Ranking minibinder variants against a transglycosylase SLT domain protein

The target was a transglycosylase SLT domain-containing protein from Hyphomicrobiales. Its site was a mostly helical surface, with alanines and other nonpolar side chains lying among polar and charged ones.

Target sequence: MKRLTAAALAATIVLGLTTASTADSVKGNAEADNVQVAAVERFADRPYATIIAAHAKAHGVPVALAHAVVQIESSYRSTVTGAAGEVGLMQIKPATARGMGYRGSTKALYDPATNIKWGMRYLAGAMQRGDGSTCGTILKYNAGHYAKRMNPISKRYCSKVQREMARA

Starting minibinder, 71 residues: MVELTPRERRKLAVIGREYERYLKERGIPGSYFDSAEERKAFFAAFYSSNRPRGLRLSREKLDEVLRKYAR

Backbone model:
Amino acid sequence: MKRLTAAALAATIVLGLTTASTADSVKGNAEADNVQVAAVERFADRPYATIIAAHAKAHGVPVALAHAVVQIESSYRSTVTGAAGEVGLMQIKPATARGMGYRGSTKALYDPATNIKWGMRYLAGAMQRGDGSTCGTILKYNAGHYAKRMNPISKRYCSKVQREMARA
Amino acid sequence: MVELTPRERRKLAVIGREYERYLKERGIPGSYFDSAEERKAFFAAFYSSNRPRGLRLSREKLDEVLRKYAR
């Protein structure tokens, strides 16, 4: 597995797969796979659910976490522009996406499929660098992959994420 | 090799056409996917959300179907 998913949730769904046939690779992943399947069902009616689920699974990101981030960042609105130039559903900065290999225009990054593809990679990287907890991941997502110390903004963000993950 | 029944083939053909339409409607070309793993995960997510009623594939059959989309 690639560096984005190698550390994600410590042997969670490698590649977002379940078993050898549906995107999973290890025994510990059977329990994580059941959680992922249940989360896919809970969020099936949300906008962009197939795209979110596909990329979350591919990168070992919990589907519920992915949906919570999208809800909090944009309320599922693809046209949102943040104050610091973050764009779209996952509020990713164009420079951040380009640093991960995105070669398209800023305008194209608003496209839902494109935004989720690159935003999910950023979220997966935050998980790899985190401490295995939701709030550790959110710190890295909100304050940058190299942030080490919790801060009030990221702490509040994490509280919102935890509430969203628990809904439905 | 485990052969698909005619009924399984018909249902899989339907969901395959629906998947292609889904990608087209969302502007997701083949070049969008950077790996076989992404292609497979995308179809698997679509299949999971849109599985035809009464279609139950063995693991071996599902693996075969998913490999088609990994290509």
């Amino acid at each position: 597995m690639k560096r984005l998913t190698a550390a994600a949730l410590a042997a969670t769904i490698v590649l977002g797969l379940t078993t050898a046939s549906t995107a999973d690779s290890v025994k510990g992943n059977a329990e994580a796979d059941n959680v992922q399947v249940a989360a896919v069902e809970r969020f099936a009616d949300r906008p962009y659910a197939t795209i979110i689920a596909a990329h979350a699974k591919a990168h070992g990101v919990p589907v519920a976490l992915a949906h919570a981030v999208v809800q909090i960042e944009s309320s599922y609105r693809s046209t949102v522009t943040g104050a610091a130039g973050e764009v779209g559903l996952m509020q990713i900065k164009p420079a951040t996406a380009r640093g991960m290999g995105y070669r398209g225009s800023t305008k194209a990054l608003y496209d839902p499929a494109t935004n989720i593809k690159w935003g999910m990679r950023y979220l997966a990287g935050a998980m790899q660098r985190g401490d295995g907890s939701t709030c550790g991941t959110i710190l890295k997502y909100n304050a940058g992959h190299y942030a080490k110390r919790m801060n009030p903004i990221s702490k509040r963000y994490c509280s919102k994420v935890q509430r969203e993950m628990a809904r439905a | 090799m485990v052969e698909l029944t005619p009924r399984e083939r018909r249902k899989l053909a339907v969901i395959g056409r629906e998947y292609e339409r889904y990608l087209k409607e969302r502007g997701i070309p083949g070049s969008y996917f950077d790996s076989a793993e992404e292609r497979k995960a995308f179809f698997a997510a679509f299949y999971s959300s849109n599985r035809p009623r009464g279609l139950r594939l063995s693991r071996e059959k599902l693996d075969e179907v998913l490999r088609k989309y990994a290509r």

All structures and changes in binding described here were predicted, not measured. Each variant was built on the running best, initially the starting design, and compared with it.

The first variant carried p.Tyr32Gln, in a binder loop. Tyr32 had lain against target His55, Ala113 and Lys117, hydrogen bonding to His55 and the Ala113 backbone, while its own backbone bonded to Lys117. Should this mutation be adopted, the prediction ran, the target would be held far more weakly. No reliable pose emerged, but glutamine probably could not replace the ring's broad packing surface.

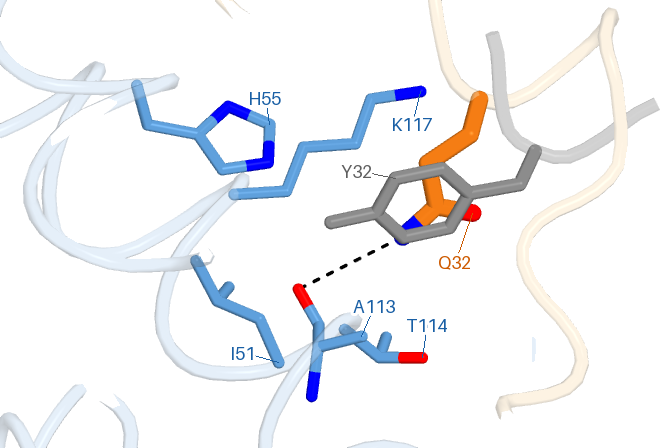
Binder p.Tyr32Gln near target His55, Ala113 and Lys117, with the old side chain gray, the new one orange and target residues blue. In every panel, a dashed line is a polar contact in that particular model; some don't hold up in repeat predictions, and the text doesn't count them.

Next came p.Tyr32Phe with p.Phe42Leu, changing that same tyrosine and a helix 2 residue that rested on target Ile51 and Ala54. The binder bearing both was predicted to underperform the running best by a wide margin. It could not be placed with confidence. Losing either the Tyr32 hydroxyl or the Phe42 ring could have been responsible.

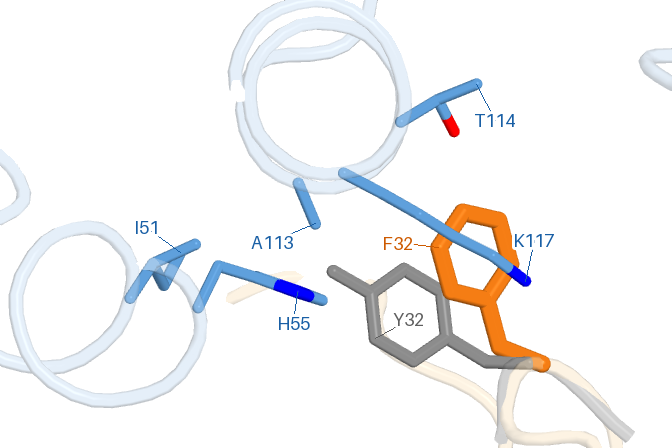
Binder p.Tyr32Phe laid onto the earlier pose, near target His55, Ala113 and Lys117.

The mutation p.Ser48Leu replaced a helix 2 serine that had no consistent contact with the target. For this variant, binding was expected to be stronger than the running best's. The pose shifted, and Leu48 settled against target Val37 and Val40, probably covering nonpolar surface that the short, polar serine had left exposed. It was carried forward.

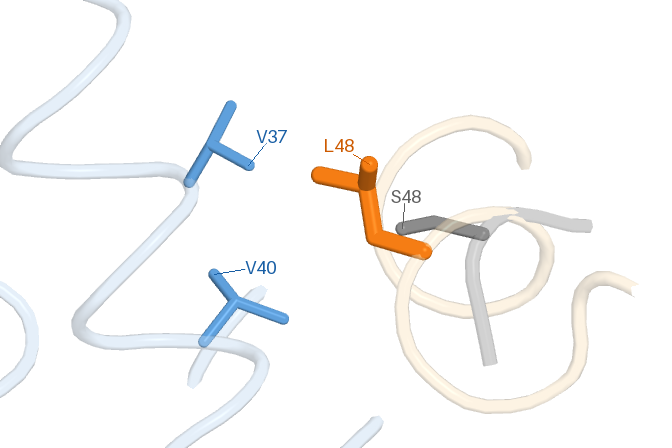
Binder p.Ser48Leu beside target Val37 and Val40.

Another variant paired p.Tyr32Thr with p.Glu38Pro. Tyr32 had been bonded to target His55 and Ala113, and Glu38, in helix 2, had formed a salt bridge with target Arg121. With both installed, the design was modelled as a greatly inferior binder. No dependable pose was available to explain this, though the ring and the charge were both gone, and proline can also distort a helix.

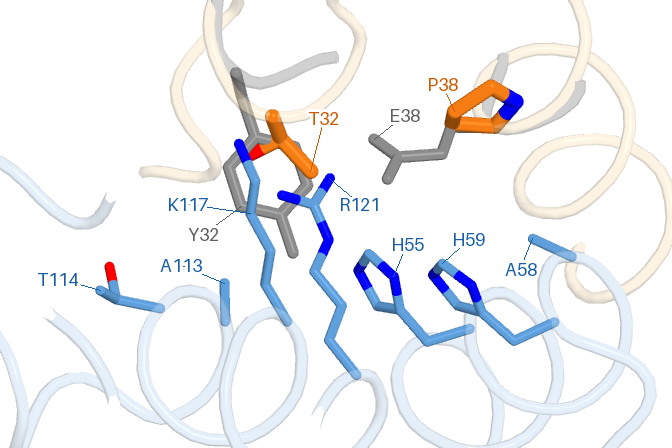
Binder p.Tyr32Thr and p.Glu38Pro laid onto the earlier pose, near target His55, Lys117 and Arg121.

The mutation p.Ala44Glu changed a helix 2 alanine that only grazed target Lys57. With it in place, the modelled binder appeared to outbind the running best by a large margin. In a shifted pose, Glu44 lay along Lys57 and formed a salt bridge with it. That pairing seemingly outweighed any repulsion from target Asp33 nearby. Glu44 joined Leu48 in the running best.

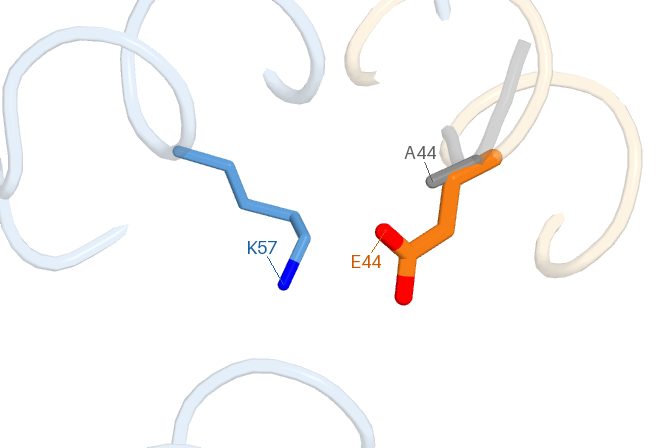
Binder p.Ala44Glu beside target Lys57.

In helix 1, p.Tyr22Phe removed the hydroxyl from a ring resting on target Thr50. Were it adopted, the target was predicted to be held about equally tightly. Phe22 kept the Thr50 contact, suggesting that the hydroxyl contributed little. The running best stayed as it was.

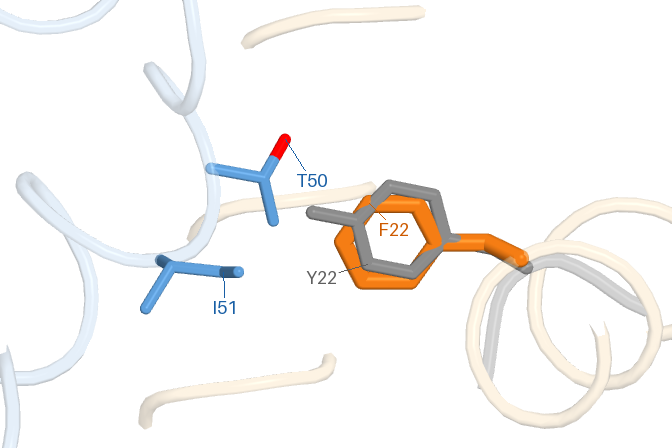
Binder p.Tyr22Phe beside target Thr50 and Ile51.

The mutation p.Asp34Lys reversed the charge of a loop residue that formed salt bridges with target Lys117 and Arg121. The binder bearing it fell far short of the running best in predicted binding. Lys34 only brushed Lys117, presumably repelled by the basic pair. Elsewhere, binder Ala41 lost its contact with target Ala58, and binder Arg59 its salt bridge with target Asp33.

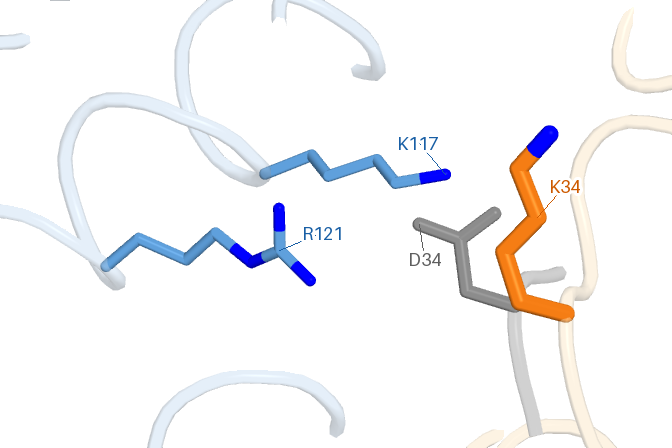
Binder p.Asp34Lys beside target Lys117 and Arg121.

Two loop mutations, p.Tyr32Ala and p.Arg51Pro, came together. Tyr32 had sat against target His55, Ala113 and Lys117, while Arg51 had formed a salt bridge with target Glu41. For this variant, expected binding was much weaker than the running best's. Its placement was uncertain. Both side chains' interactions were presumably lost, but their shares of the cost could not be separated.

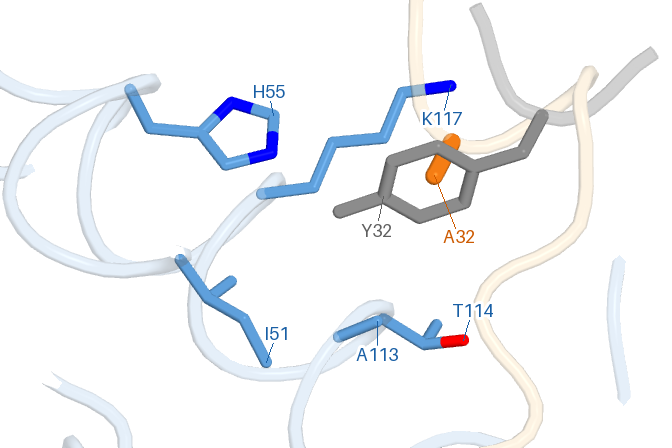
Binder p.Tyr32Ala near target His55, Ala113 and Lys117.

Then p.Tyr22Phe returned alongside p.Ser49Val. Tyr22 had rested on target Thr50, and Ser49, in helix 2, had only skimmed target Val40, Ala44 and Thr50. With the pair installed, the design was predicted to be a superior binder. Phe22 stayed on Thr50, and Val49 packed against target Ala49. Since p.Tyr22Phe alone had made little difference on the same background, the valine's nonpolar contact was the likely source of the gain. Both mutations were carried forward.

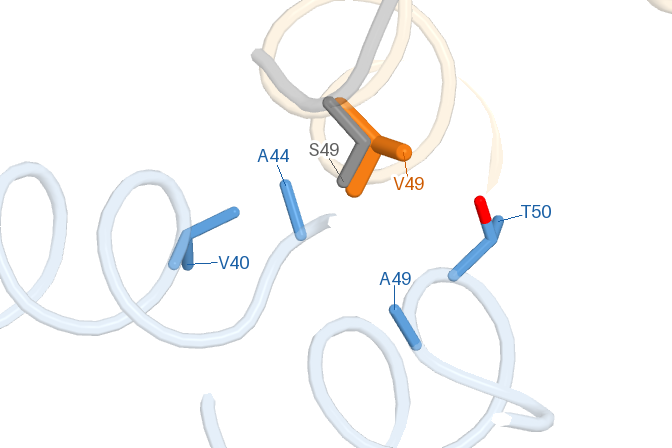
Binder p.Ser49Val among target Val40, Ala44, Ala49 and Thr50.

The mutation p.Glu38Asp shortened the helix 2 acid that paired with target Arg121. Should it be adopted, the calculation indicated, the target would be held more weakly. Asp38 made no salt bridge and merely grazed target Ala58. As the pose shifted, binder Val49 gained a contact with target Ala44 and binder Ala41 lost one with target Ala54. The charge was unchanged, so the problem was probably reach.

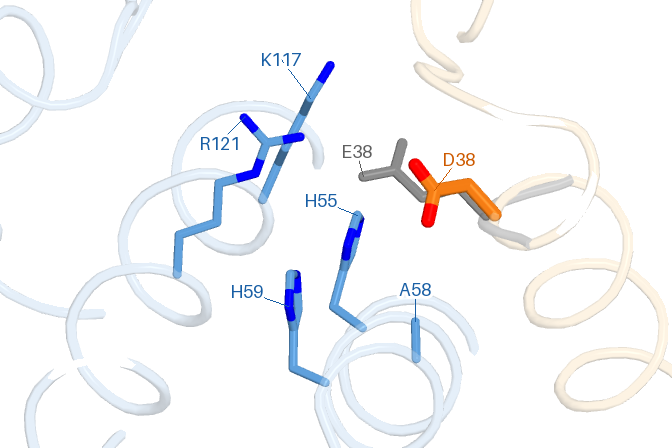
Binder p.Glu38Asp near target Ala58, Lys117 and Arg121.

Combining p.Phe22Thr with p.Tyr32Gln replaced the ring on target Thr50 and the ring on target His55, Ala113 and Lys117. With both in place, the modelled binder appeared to underperform the running best severely. It took up a different pose, in which Thr22 had no lasting contact and Gln32 hydrogen bonded to target Thr114 while keeping the backbone bond to Lys117. The new polar contact apparently could not make up for the lost aromatic packing.

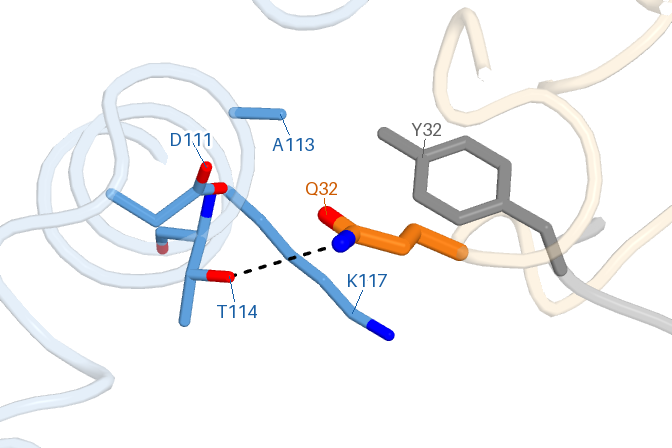
Binder p.Tyr32Gln near target Ala113, Thr114 and Lys117, with the old binder laid onto the new pose.

The pair p.Tyr32Ala and p.Glu38Asp altered the binder's partners for target His55 and Arg121, respectively. The binder bearing them was computed to perform far below the running best. Ala32 retained only its backbone bond to target Lys117, and Asp38 scarcely reached target Ala58. Again binder Val49 picked up target Ala44 while binder Ala41 left target Ala54. The drop was larger than for p.Glu38Asp alone, which pointed to an added cost from losing the tyrosine.

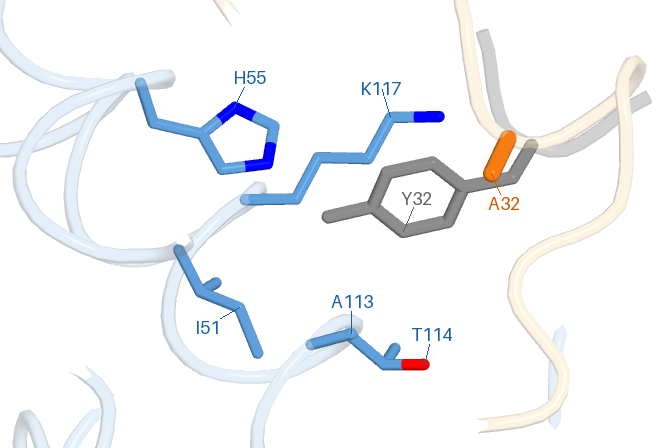
Binder p.Tyr32Ala among target Ile51, His55, Ala113 and Lys117.

The mutation p.Glu44Ser replaced the glutamate that lay along target Lys57 and paired with its charge. For this variant, binding was expected to be weaker than the running best's. The pose shifted and Ser44 hardly met Lys57. Like alanine before it, serine probably lacked both the length and the charge to engage that lysine.

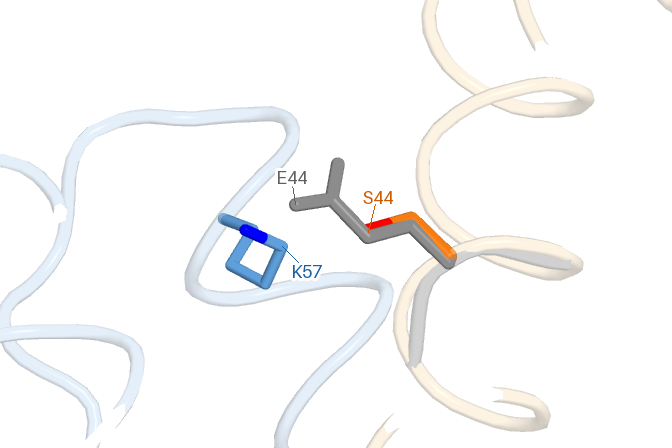
Binder p.Glu44Ser beside target Lys57, with the old binder laid onto the new pose.

At the end of helix 2, p.Asn50His changed a residue in only glancing contact with target Thr50. With it installed, the design was predicted to be a roughly equivalent binder. His50 touched Thr50 just as lightly, suggesting that neither side chain contributed much at this edge. The mutation was not kept.

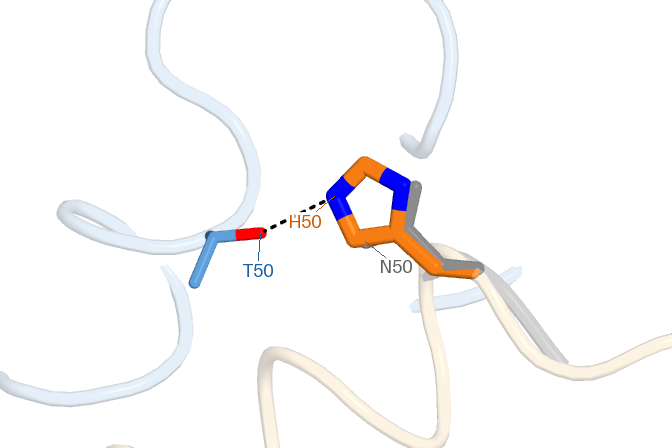
Binder p.Asn50His beside target Thr50.

The loop mutations p.Ile28Leu and p.Tyr32Ile changed two residues that packed against target Ala113, with Tyr32 also engaging target His55 and Lys117. With these in place, the binder appeared in the prediction to trail the running best badly. Leu28 only brushed Ala113. Ile32 still lay against Ala113 and Lys117 but lost His55 and the hydrogen bonds, while binder Val49 gained target Ala44. Nonpolar bulk alone seemed insufficient in this loop, although neither mutation was isolated.

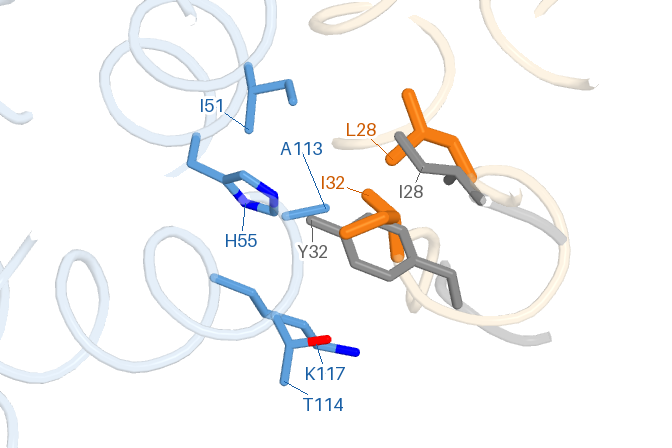
Binder p.Tyr32Ile and p.Ile28Leu near target His55, Ala113 and Lys117.

The mutation p.Phe22Leu exchanged the helix 1 ring on target Thr50 for a branched side chain. Were it adopted, the target was predicted to be held far more weakly. There was no trustworthy pose to inspect. Since tyrosine and phenylalanine had been interchangeable here, the position probably needed the size or flatness of an aromatic ring.

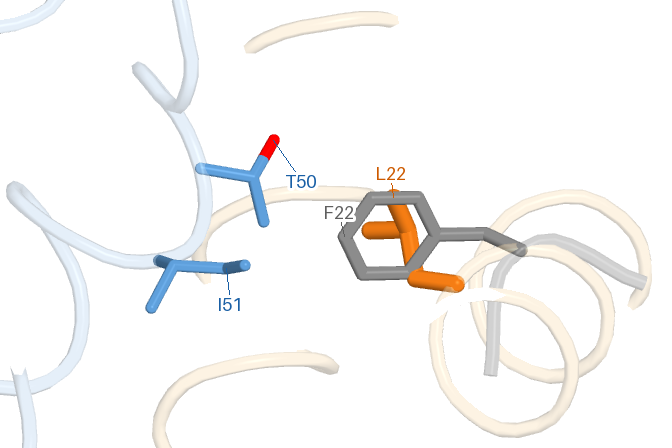
Binder p.Phe22Leu laid onto the earlier pose, beside target Thr50 and Ile51.

On its own, p.Tyr32Ala trimmed the side chain facing target His55, Ala113 and Lys117 to a methyl group. The binder bearing it was predicted to underperform the running best heavily. Only the backbone hydrogen bond to Lys117 survived, which suggested that the position's value lay largely in the tyrosine's own packing and hydrogen bonds.

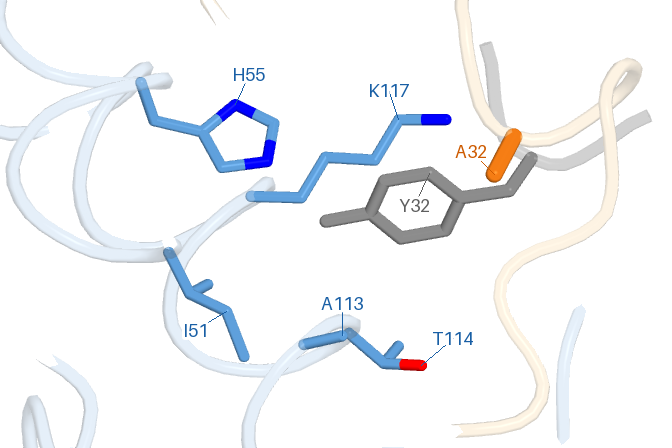
Binder p.Tyr32Ala beside target His55, Ala113, Thr114 and Lys117.

In helix 2, p.Glu37Phe was combined with p.Ala45Lys. Glu37 had made no regular contact, whereas Ala45 had nestled against target Thr50, Ala53 and Ala54. For this variant, expected binding was far weaker than the running best's. No convincing pose was found. Lysine may have been too large for the space the alanine occupied, though an effect of Phe37 could not be excluded.

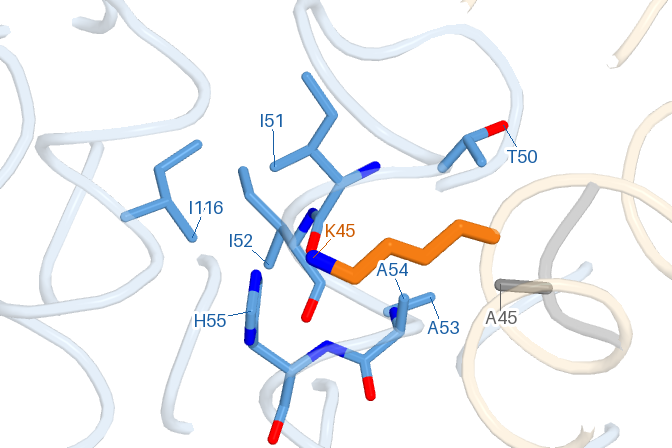
Binder p.Ala45Lys laid onto the earlier pose, near target Thr50, Ala53 and Ala54.

The best design overall carried p.Tyr22Phe, p.Ala44Glu, p.Ser48Leu and p.Ser49Val. Its predicted binding ranked far above the start's, and its interface was modelled with confidence.

Final sequence: MVELTPRERRKLAVIGREYERFLKERGIPGSYFDSAEERKAFFEAFYLVNRPRGLRLSREKLDEVLRKYAR

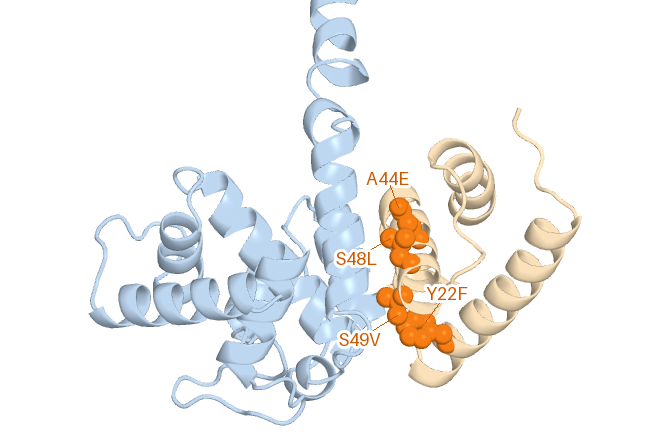
The whole final complex, with the target pale blue, the binder pale orange and side chains that differ from the start as orange spheres.

Against this target, the predictions favored two aromatic anchors on the binder: Tyr32 against target His55, Ala113 and Lys117, and phenylalanine or tyrosine at 22 against target Thr50. They also favored acids that could reach the target's basic residues, with binder Asp34 meeting Lys117 and Arg121, Glu38 meeting Arg121, and Glu44 meeting Lys57. Nonpolar side chains were preferred to serine at binder positions 48 and 49, where leucine covered target Val37 and Val40 and valine met target Ala49.

Binder Ala41, Phe42, Ala45 and Phe46 lined the target helix from Thr50 to Ala58, binder Ile28 lay on target Ala113, and binder Arg51 and Arg56 paired with target Glu41, though none of these was tested alone. In the binder, the predictions argued against giving up either aromatic anchor, placing a positive charge at 34, or shortening the side chains at 38 and 44. Less certainly, since the evidence came from paired mutations, they discouraged a bulky residue at 45 and proline at 38 or 51.